User: What is the target, and where is the binding site?

Reply: It is a DUF559 domain-containing protein from Pyramidobacter, possibly just one domain of it. The site combines a C-terminal helical stretch, offering both charged and hydrophobic side chains, with neighboring helix and loop residues.

User: Here is the target sequence: MLKNDFAKSISKNTDESFELEFAFAAPERRWRADIAFPRVKVAVEIDGGTWTLGRHNRPGSVLKDMEKGNGYATRGWLVFHAPWEWIEDGEKVSELKEAVCKAIEKRQIEIFYGLGR

And the starting 93-residue minibinder: MSKKEEEKEMKEKLEDQRRFLKVVYKRYKRLSERNPDNEEIKIMAKIAEKIYKEYKKIIKKKLTLEEAKKIFEDVRKEAKELYELLQELEAEQ

A model of the two together, with the target as the first chain:
Amino acid sequence: MLKNDFAKSISKNTDESFELEFAFAAPERRWRADIAFPRVKVAVEIDGGTWTLGRHNRPGSVLKDMEKGNGYATRGWLVFHAPWEWIEDGEKVSELKEAVCKAIEKRQIEIFYGLGR
Amino acid sequence: MSKKEEEKEMKEKLEDQRRFLKVVYKRYKRLSERNPDNEEIKIMAKIAEKIYKEYKKIIKKKLTLEEAKKIFEDVRKEAKELYELLQELEAEQ
């Protein structure tokens, strides 16, 4: 619910469609973006499993995260990471929304300049 | 490329240009709100709004491919000038 409301707000402000649980690397890999704006290749990962108080990160999990990150990079994606606690924090969510919208707008400008080539 | 494919691609270009004009309009509006005493910025914000709204209206009409191409190219030149001035004004503030 909170992810959907966050994505809808950005979509309304930018006129970009979004997808939840988007397979940005299909069919090569099964990686999914929590929130994706595919036309502009902007993604937001909500890292609910990264709570570190009282928990120990396993090396295999870190390596998988690195591989996924490189998967985004080689495919031209711009990726934001946020703990889910930010999505619930009114100030933090507003800051993140503004940052994501600015990134989308920058890509919309880039797309515009490519239209006449 | 078939005529149908050309029409689809031109429609997408018109929409991408509309999104760009919306970005430019929103940035002019924000700049005007942050600089209420600057008359040039206030005037340019009104111009940007008018250009965006008129363009949005025009591309909703049923256009021939030739009409769409002409509108795209004419407005593209104006959109670039509008954006270049926006960047100059932002840098001055």
């Amino acid at each position: 619910m909170l992810k959907n409301d966050f994505a809808k707000s950005i979509s309304k402000n930018t006129d970009e469609s979004f997808e939840l649980e988007f397979a940005f690397a299909a069919p090569e890999r099964r990686w999914r973006a929590d929130i994706a704006f595919p036309r502009v290749k902007v993604a937001v990962e909500i890292d609910g499993g990264t709570w570190t108080l009282g928990r120990h990160n396993r090396p295999g999990s870190v390596l998988k995260d690195m591989e996924k990150g490189n998967g985004y990079a080689t495919r031209g994606w711009l990726v934001f990471h946020a703990p889910w606690e930010w999505i619930e924090d009114g100030e933090k969510v507003s800051e993140l929304k503004e940052a994501v919208c600015k990134a989308i707008e920058k890509r919309q400008i880039e797309i515009f300049y490519g239209l006449g080539r | 490329m078939s005529k149908k494919e050309e029409e689809k691609e031109m429609k997408e270009k018109l929409e991408d240009q509309r999104r760009f004009l919306k970005v430019v309009y929103k940035r002019y509006k924000r700049l005007s709100e942050r600089n209420p005493d600057n008359e040039e910025i206030k005037i340019m914000a009104k111009i940007a709004e008018k250009i965006y709204k008129e363009y949005k209206k025009i591309i909703k009409k049923k256009l021939t491919l030739e009409e769409a191409k002409k509108i795209f190219e004419d407005v593209r030149k104006e959109a670039k000038e509008l954006y270049e001035l926006l960047q100059e004004l932002e840098a001055e503030q």

How should I read the results?

Reply: All structures and outcomes here are computed predictions, with no experiment behind them. Each candidate applies swaps to the parent, the best binder so far, and is compared with it.

User: What does D16N/F20Y do?

Reply: Predicted affinity is far lower. In the parent, binder Asp16 forms a salt bridge with target Arg39, while binder Phe20 rests against target Ile109, Phe112 and Tyr113. The candidate has no reliable pose; the lost charge or the added hydroxyl could be responsible.

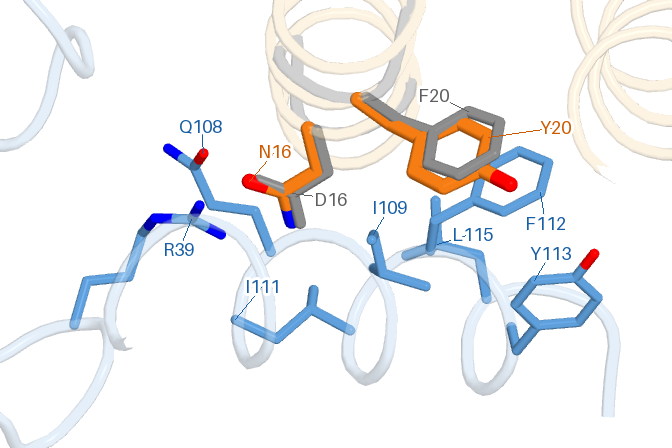
D16N/F20Y overlaid on the parent's pose near target Arg39 and Phe112, with old side chains gray, new ones orange and target residues blue. Only one of the repeated predictions is pictured each time, with dashes for its possible hydrogen bonds; a bond that most other predictions lack is treated as absent in the text.

User: And R19L/K22L?

Reply: Computed binding goes up, making this the parent. Binder Leu19 gives up arginine's salt bridge to target Glu16 but lies against target Asp15, Arg39 and Gln108. Binder Leu22 touches target Asp15 without lysine's salt bridge. Removing a positive charge beside target Arg39 may outweigh those losses.

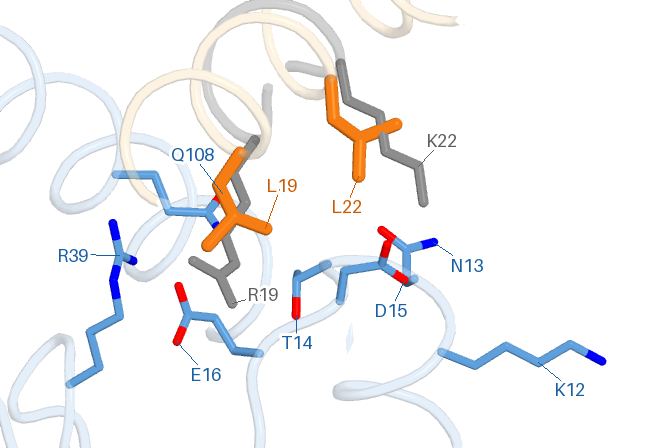
R19L/K22L beside target Asp15, Glu16, Arg39 and Gln108.

User: What about R18A/K53Q?

Reply: The pair is predicted to be highly damaging, and no dependable complex emerges. Alanine cannot reproduce binder Arg18's salt bridge to target Asp15. That seems the likelier cause, since binder Lys53 has no steady target contact.

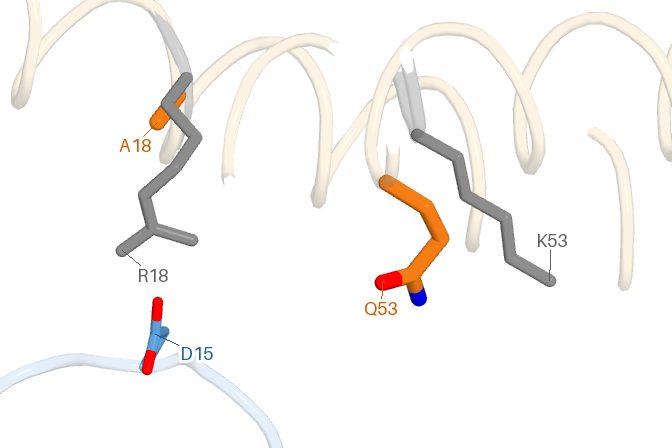
R18A/K53Q, with target Asp15.

User: How does E12Q/F20V fare?

Reply: It is predicted to weaken binding sharply, leaving the pose uncertain. Binder Glu12 loses the charge that pairs with target Arg117, and binder Phe20 becomes a short, branched residue less suited to a helix. Either could matter.

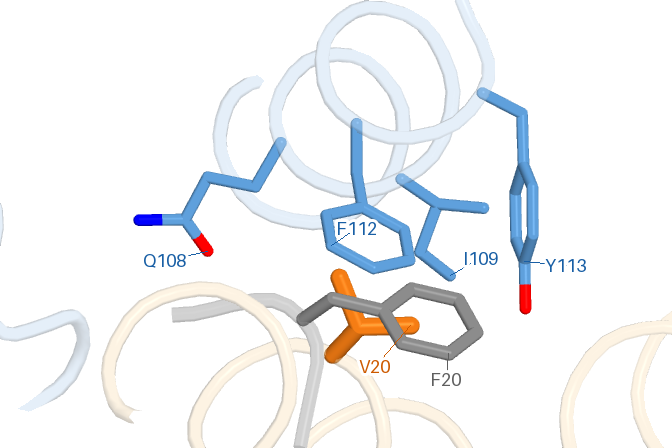
F20V facing target Ile109, Phe112 and Tyr113.

User: And E12N/F20Y?

Reply: Computed binding drops steeply. No pose is trustworthy, and the suspects are familiar: binder Glu12 loses its charge, and binder Tyr20 brings a hydroxyl to a largely hydrophobic patch.

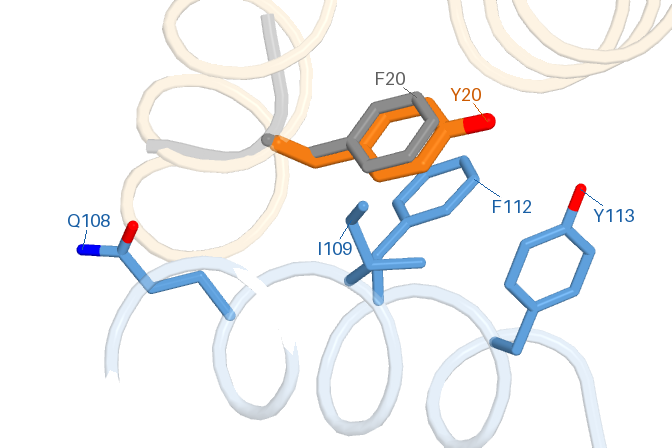
F20Y near target Ile109, Phe112 and Tyr113.

User: What happens with L19D/A79G?

Reply: Predicted affinity is much lower, with no convincing placement. Aspartate replaces binder Leu19 close to the acidic target Asp15, inviting repulsion. Glycine removes binder Ala79's methyl group from target Phe112 and may loosen the helix.

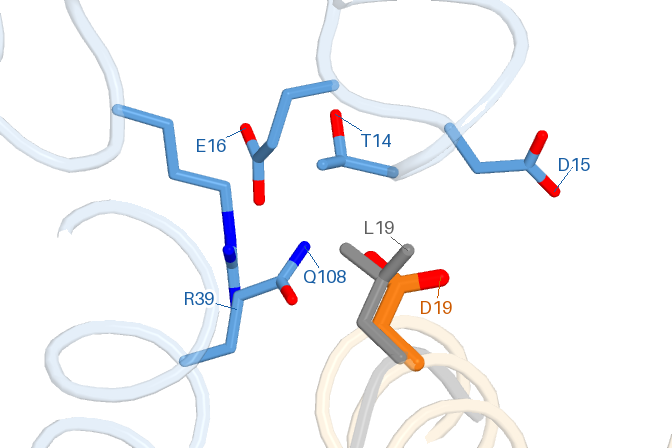
L19D overlaid on the parent's pose near target Asp15, Glu16 and Arg39.

User: How about R18Y/F20Y?

Reply: This is predicted to be strongly deleterious. The pose is unresolved, and binder Arg18's salt bridge to target Asp15 is no longer possible. Every candidate with binder Tyr20 fares badly, which casts suspicion on it, though it never appears alone.

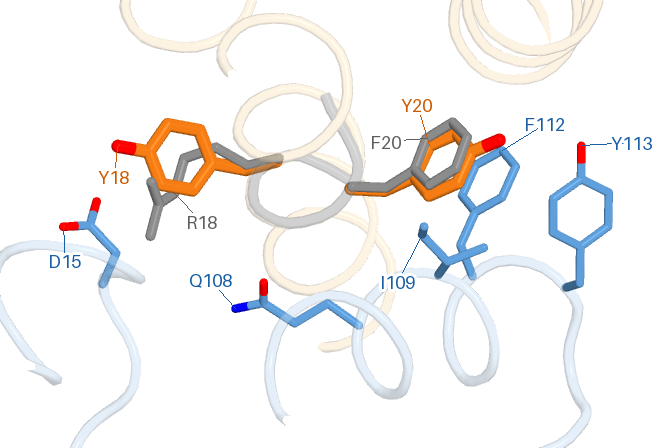
R18Y/F20Y overlaid on the parent's pose near target Asp15 and Phe112.

User: What does V23A/M44N do?

Reply: It is predicted to strengthen binding and becomes the parent. Binder Ala23 keeps valine's contacts with target Glu105, Gln108 and Ile109, while binder position 44 stays off the interface. Binder Leu22, Arg27 and Arg30 gain contacts with target Thr14, Ile109 and Lys102 respectively, although binder Lys26 loses its bonds to target Asn13 and Glu105. The smaller alanine may let the helix settle differently.

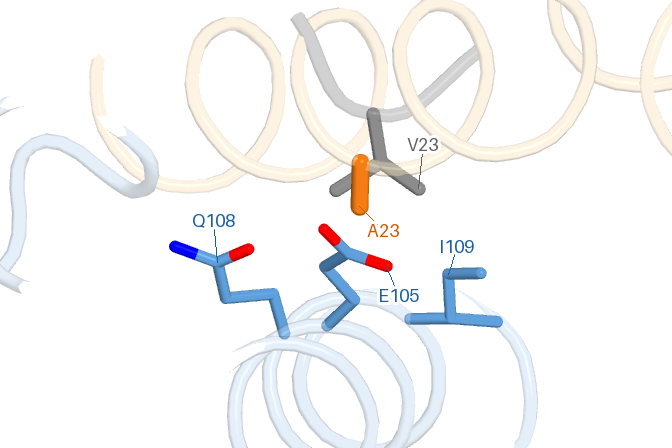
V23A against target Glu105, Gln108 and Ile109.

User: And D16W/K26Y/R76F/K80V?

Reply: Computed binding falls a long way, and the complex becomes uncertain. Binder Asp16 can no longer pair with target Arg39 and Arg117, and phenylalanine lacks the donor groups binder Arg76 offers target Arg117's backbone. With so many swaps, blame cannot be assigned.

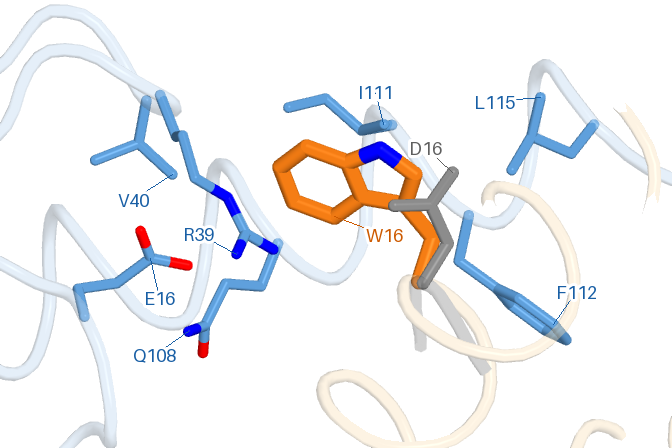
D16W near target Arg39, Ile111 and Phe112.

User: What about Q17L/E84Q?

Reply: Predicted affinity is higher, so both swaps carry forward. Binder Leu17 meets target Phe112 as glutamine does, but its hydrocarbon side chain plausibly suits the ring better. Binder Gln84 only grazes target Tyr113, giving up glutamate's hydrogen bond.

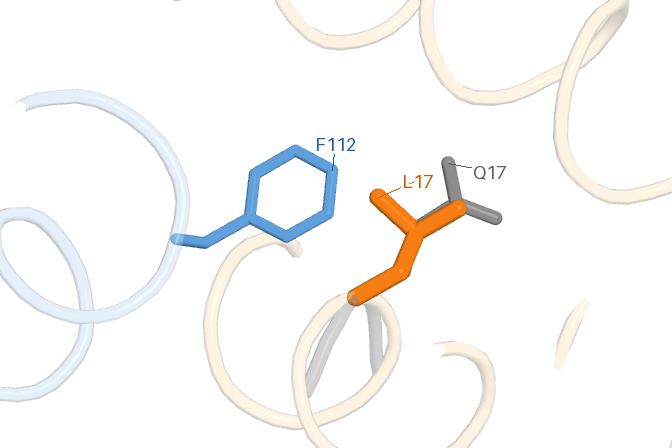
Q17L beside target Phe112.

User: How does R30D/R76Y fare?

Reply: It is predicted to weaken binding greatly. Binder Asp30 loses arginine's salt bridge to target Glu105 and hardly reaches target Lys102. Binder Tyr76 still touches target Phe112, but arginine's hydrogen bonds to the backbone of target Gly116 and Arg117 vanish. Both losses may contribute.

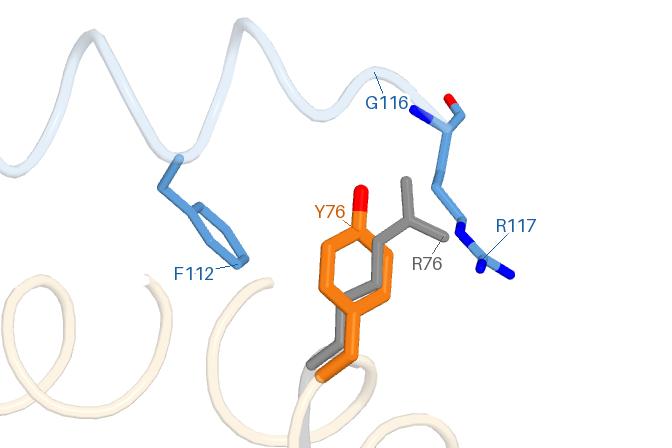
R76Y near target Phe112, Gly116 and Arg117.

User: And L19Y/A23Y?

Reply: These swaps are predicted to be very damaging, yielding no credible pose. Binder Ala23 already sits against target Glu105, Gln108 and Ile109, so a tyrosine may not fit there. The ring replacing binder Leu19 could add crowding.

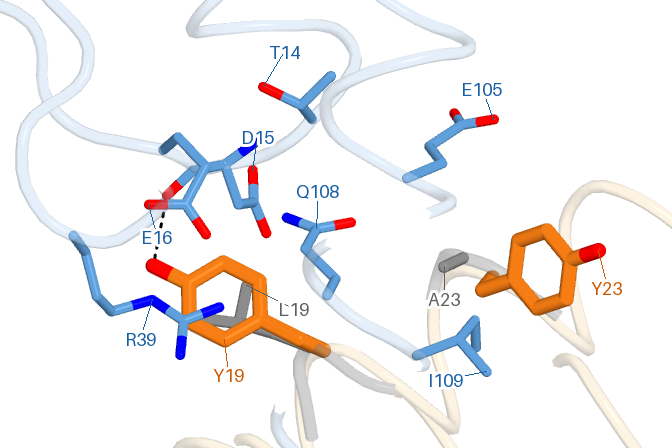
L19Y/A23Y near target Asp15, Arg39, Glu105 and Ile109.

User: What happens with D16E/F20M?

Reply: The pair is predicted to be neutral, and the parent stays. Binder Glu16 forms its salt bridge with target Arg117 instead of Arg39. Binder Met20 covers target Ile109, Phe112 and Tyr113 as phenylalanine does, suggesting that a ring is optional.

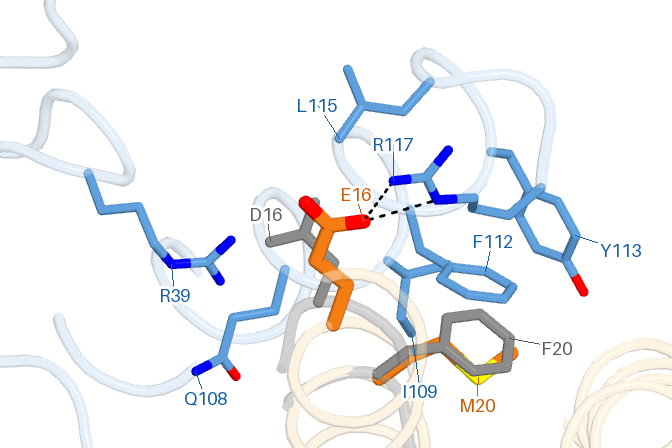
D16E/F20M among target Arg39, Ile109, Phe112 and Arg117.

User: How about K13Y/D16F/F20M/Q84Y?

Reply: Predicted affinity is far lower, with no settled binding mode. Since binder Met20 is tolerated in the previous candidate, losing binder Asp16's salt bridge to target Arg39 is a likelier cause, though the new tyrosines may contribute.

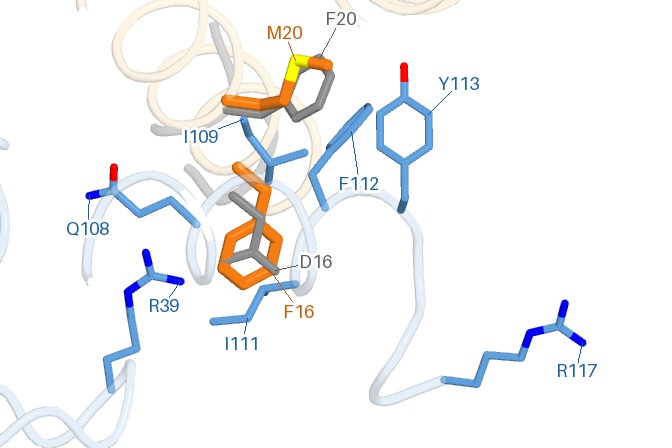
D16F/F20M near target Arg39, Phe112 and Arg117.

User: What does R18Y/K80V/E81K/Y83H do?

Reply: The set is predicted to be beneficial and becomes the parent. Binder Tyr18 trades a salt bridge with target Asp15 for a hydrogen bond and close contact. Binder His83 keeps tyrosine's contacts with target Ile109 and Tyr113 and adds a hydrogen bond to the latter. Binder Val80 only brushes the target, and binder Lys81 makes no steady contact. The new hydrogen bonds may help, but no swap is isolated.

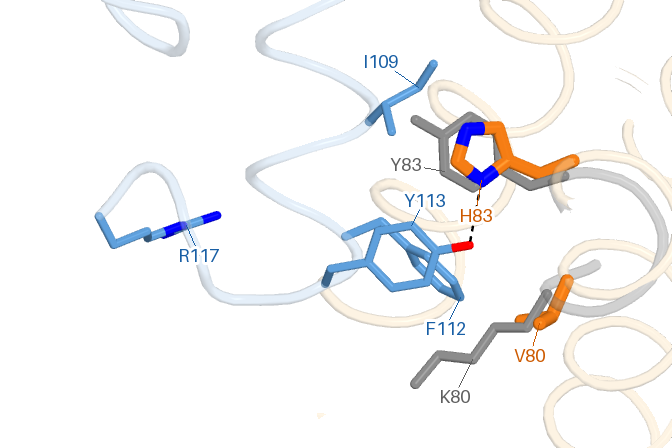
K80V/Y83H beside target Ile109, Phe112 and Tyr113.

User: And L19F/K26E?

Reply: Computed binding is essentially unchanged, so neither swap is kept. Binder Phe19 retains leucine's contacts and also reaches target Glu16. Binder Glu26 loses lysine's hydrogen bond to target Asn13 and puts a negative charge near target Glu105. Gain and loss may cancel.

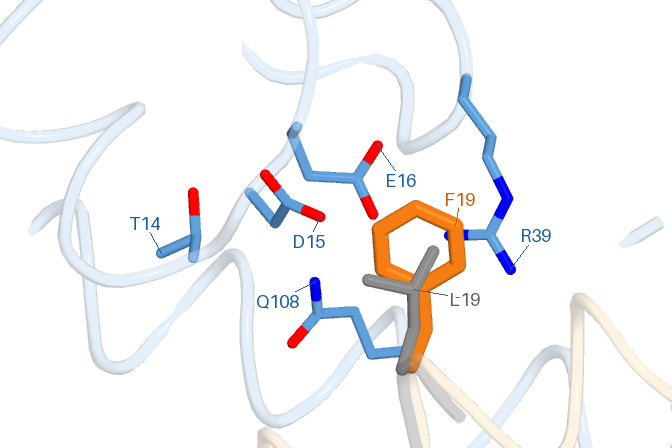
L19F near target Asp15, Glu16, Arg39 and Gln108.

User: What about F20A/R34Y?

Reply: It is predicted to be tolerated, without displacing the parent. Binder Ala20 retains only target Phe112, but binder Val24 now touches target Ile109, perhaps compensating. Binder Tyr34 hydrogen-bonds to target Glu98 in place of arginine's salt bridge, and removes a positive charge near target Lys102.

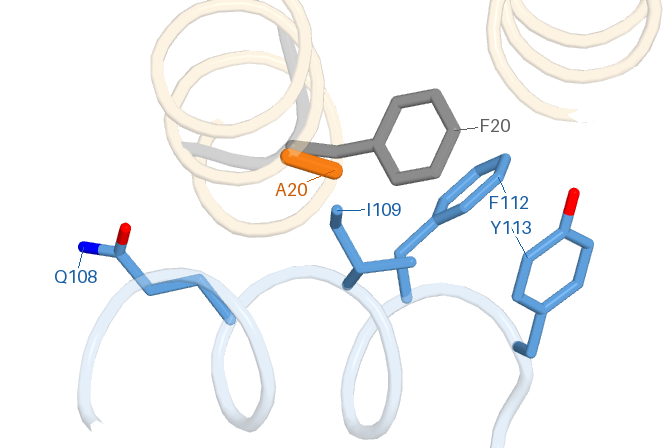
F20A facing target Ile109, Phe112 and Tyr113.

User: Which design comes out best?

Reply: The one combining R19L/K22L, V23A/M44N, Q17L/E84Q and R18Y/K80V/E81K/Y83H. Its modelled interface is confident, and its predicted affinity is far higher than the starting design's.

Its sequence is: MSKKEEEKEMKEKLEDLYLFLLAVYKRYKRLSERNPDNEEIKINAKIAEKIYKEYKKIIKKKLTLEEAKKIFEDVRKEAVKLHQLLQELEAEQ

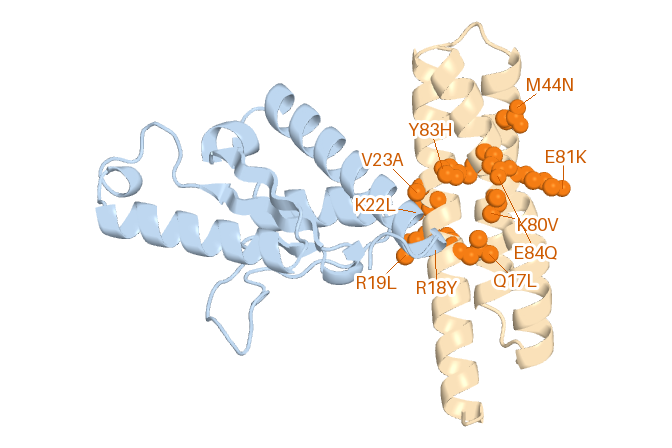
The final complex, with the target pale blue, the binder pale orange and side chains that differ from the start as orange spheres.

User: So what does this target want from a binder?

Reply: The predictions favor nonpolar cover for target Ile109, Phe112 and Tyr113, supplied by binder Leu17, Phe20 and Phe72, with binder His83 adding a hydrogen bond. Binder position 20 also accepts methionine or alanine in the combinations tried. Binder position 19 suits leucine or phenylalanine, and position 23 a small residue.

Around that core, they favor an acid at binder position 16 for target Arg39 or Arg117, a hydrogen-bond donor at 18 for target Asp15, and arginines at 30 and 76 for target Glu105 and Phe112.

They argue against tyrosine at binder positions 20 and 23, valine at 20, aspartate at 19 or 30, aromatics at 76, and removing the acid at 12 or 16. Because swaps always come in groups, each single-position preference remains an inference.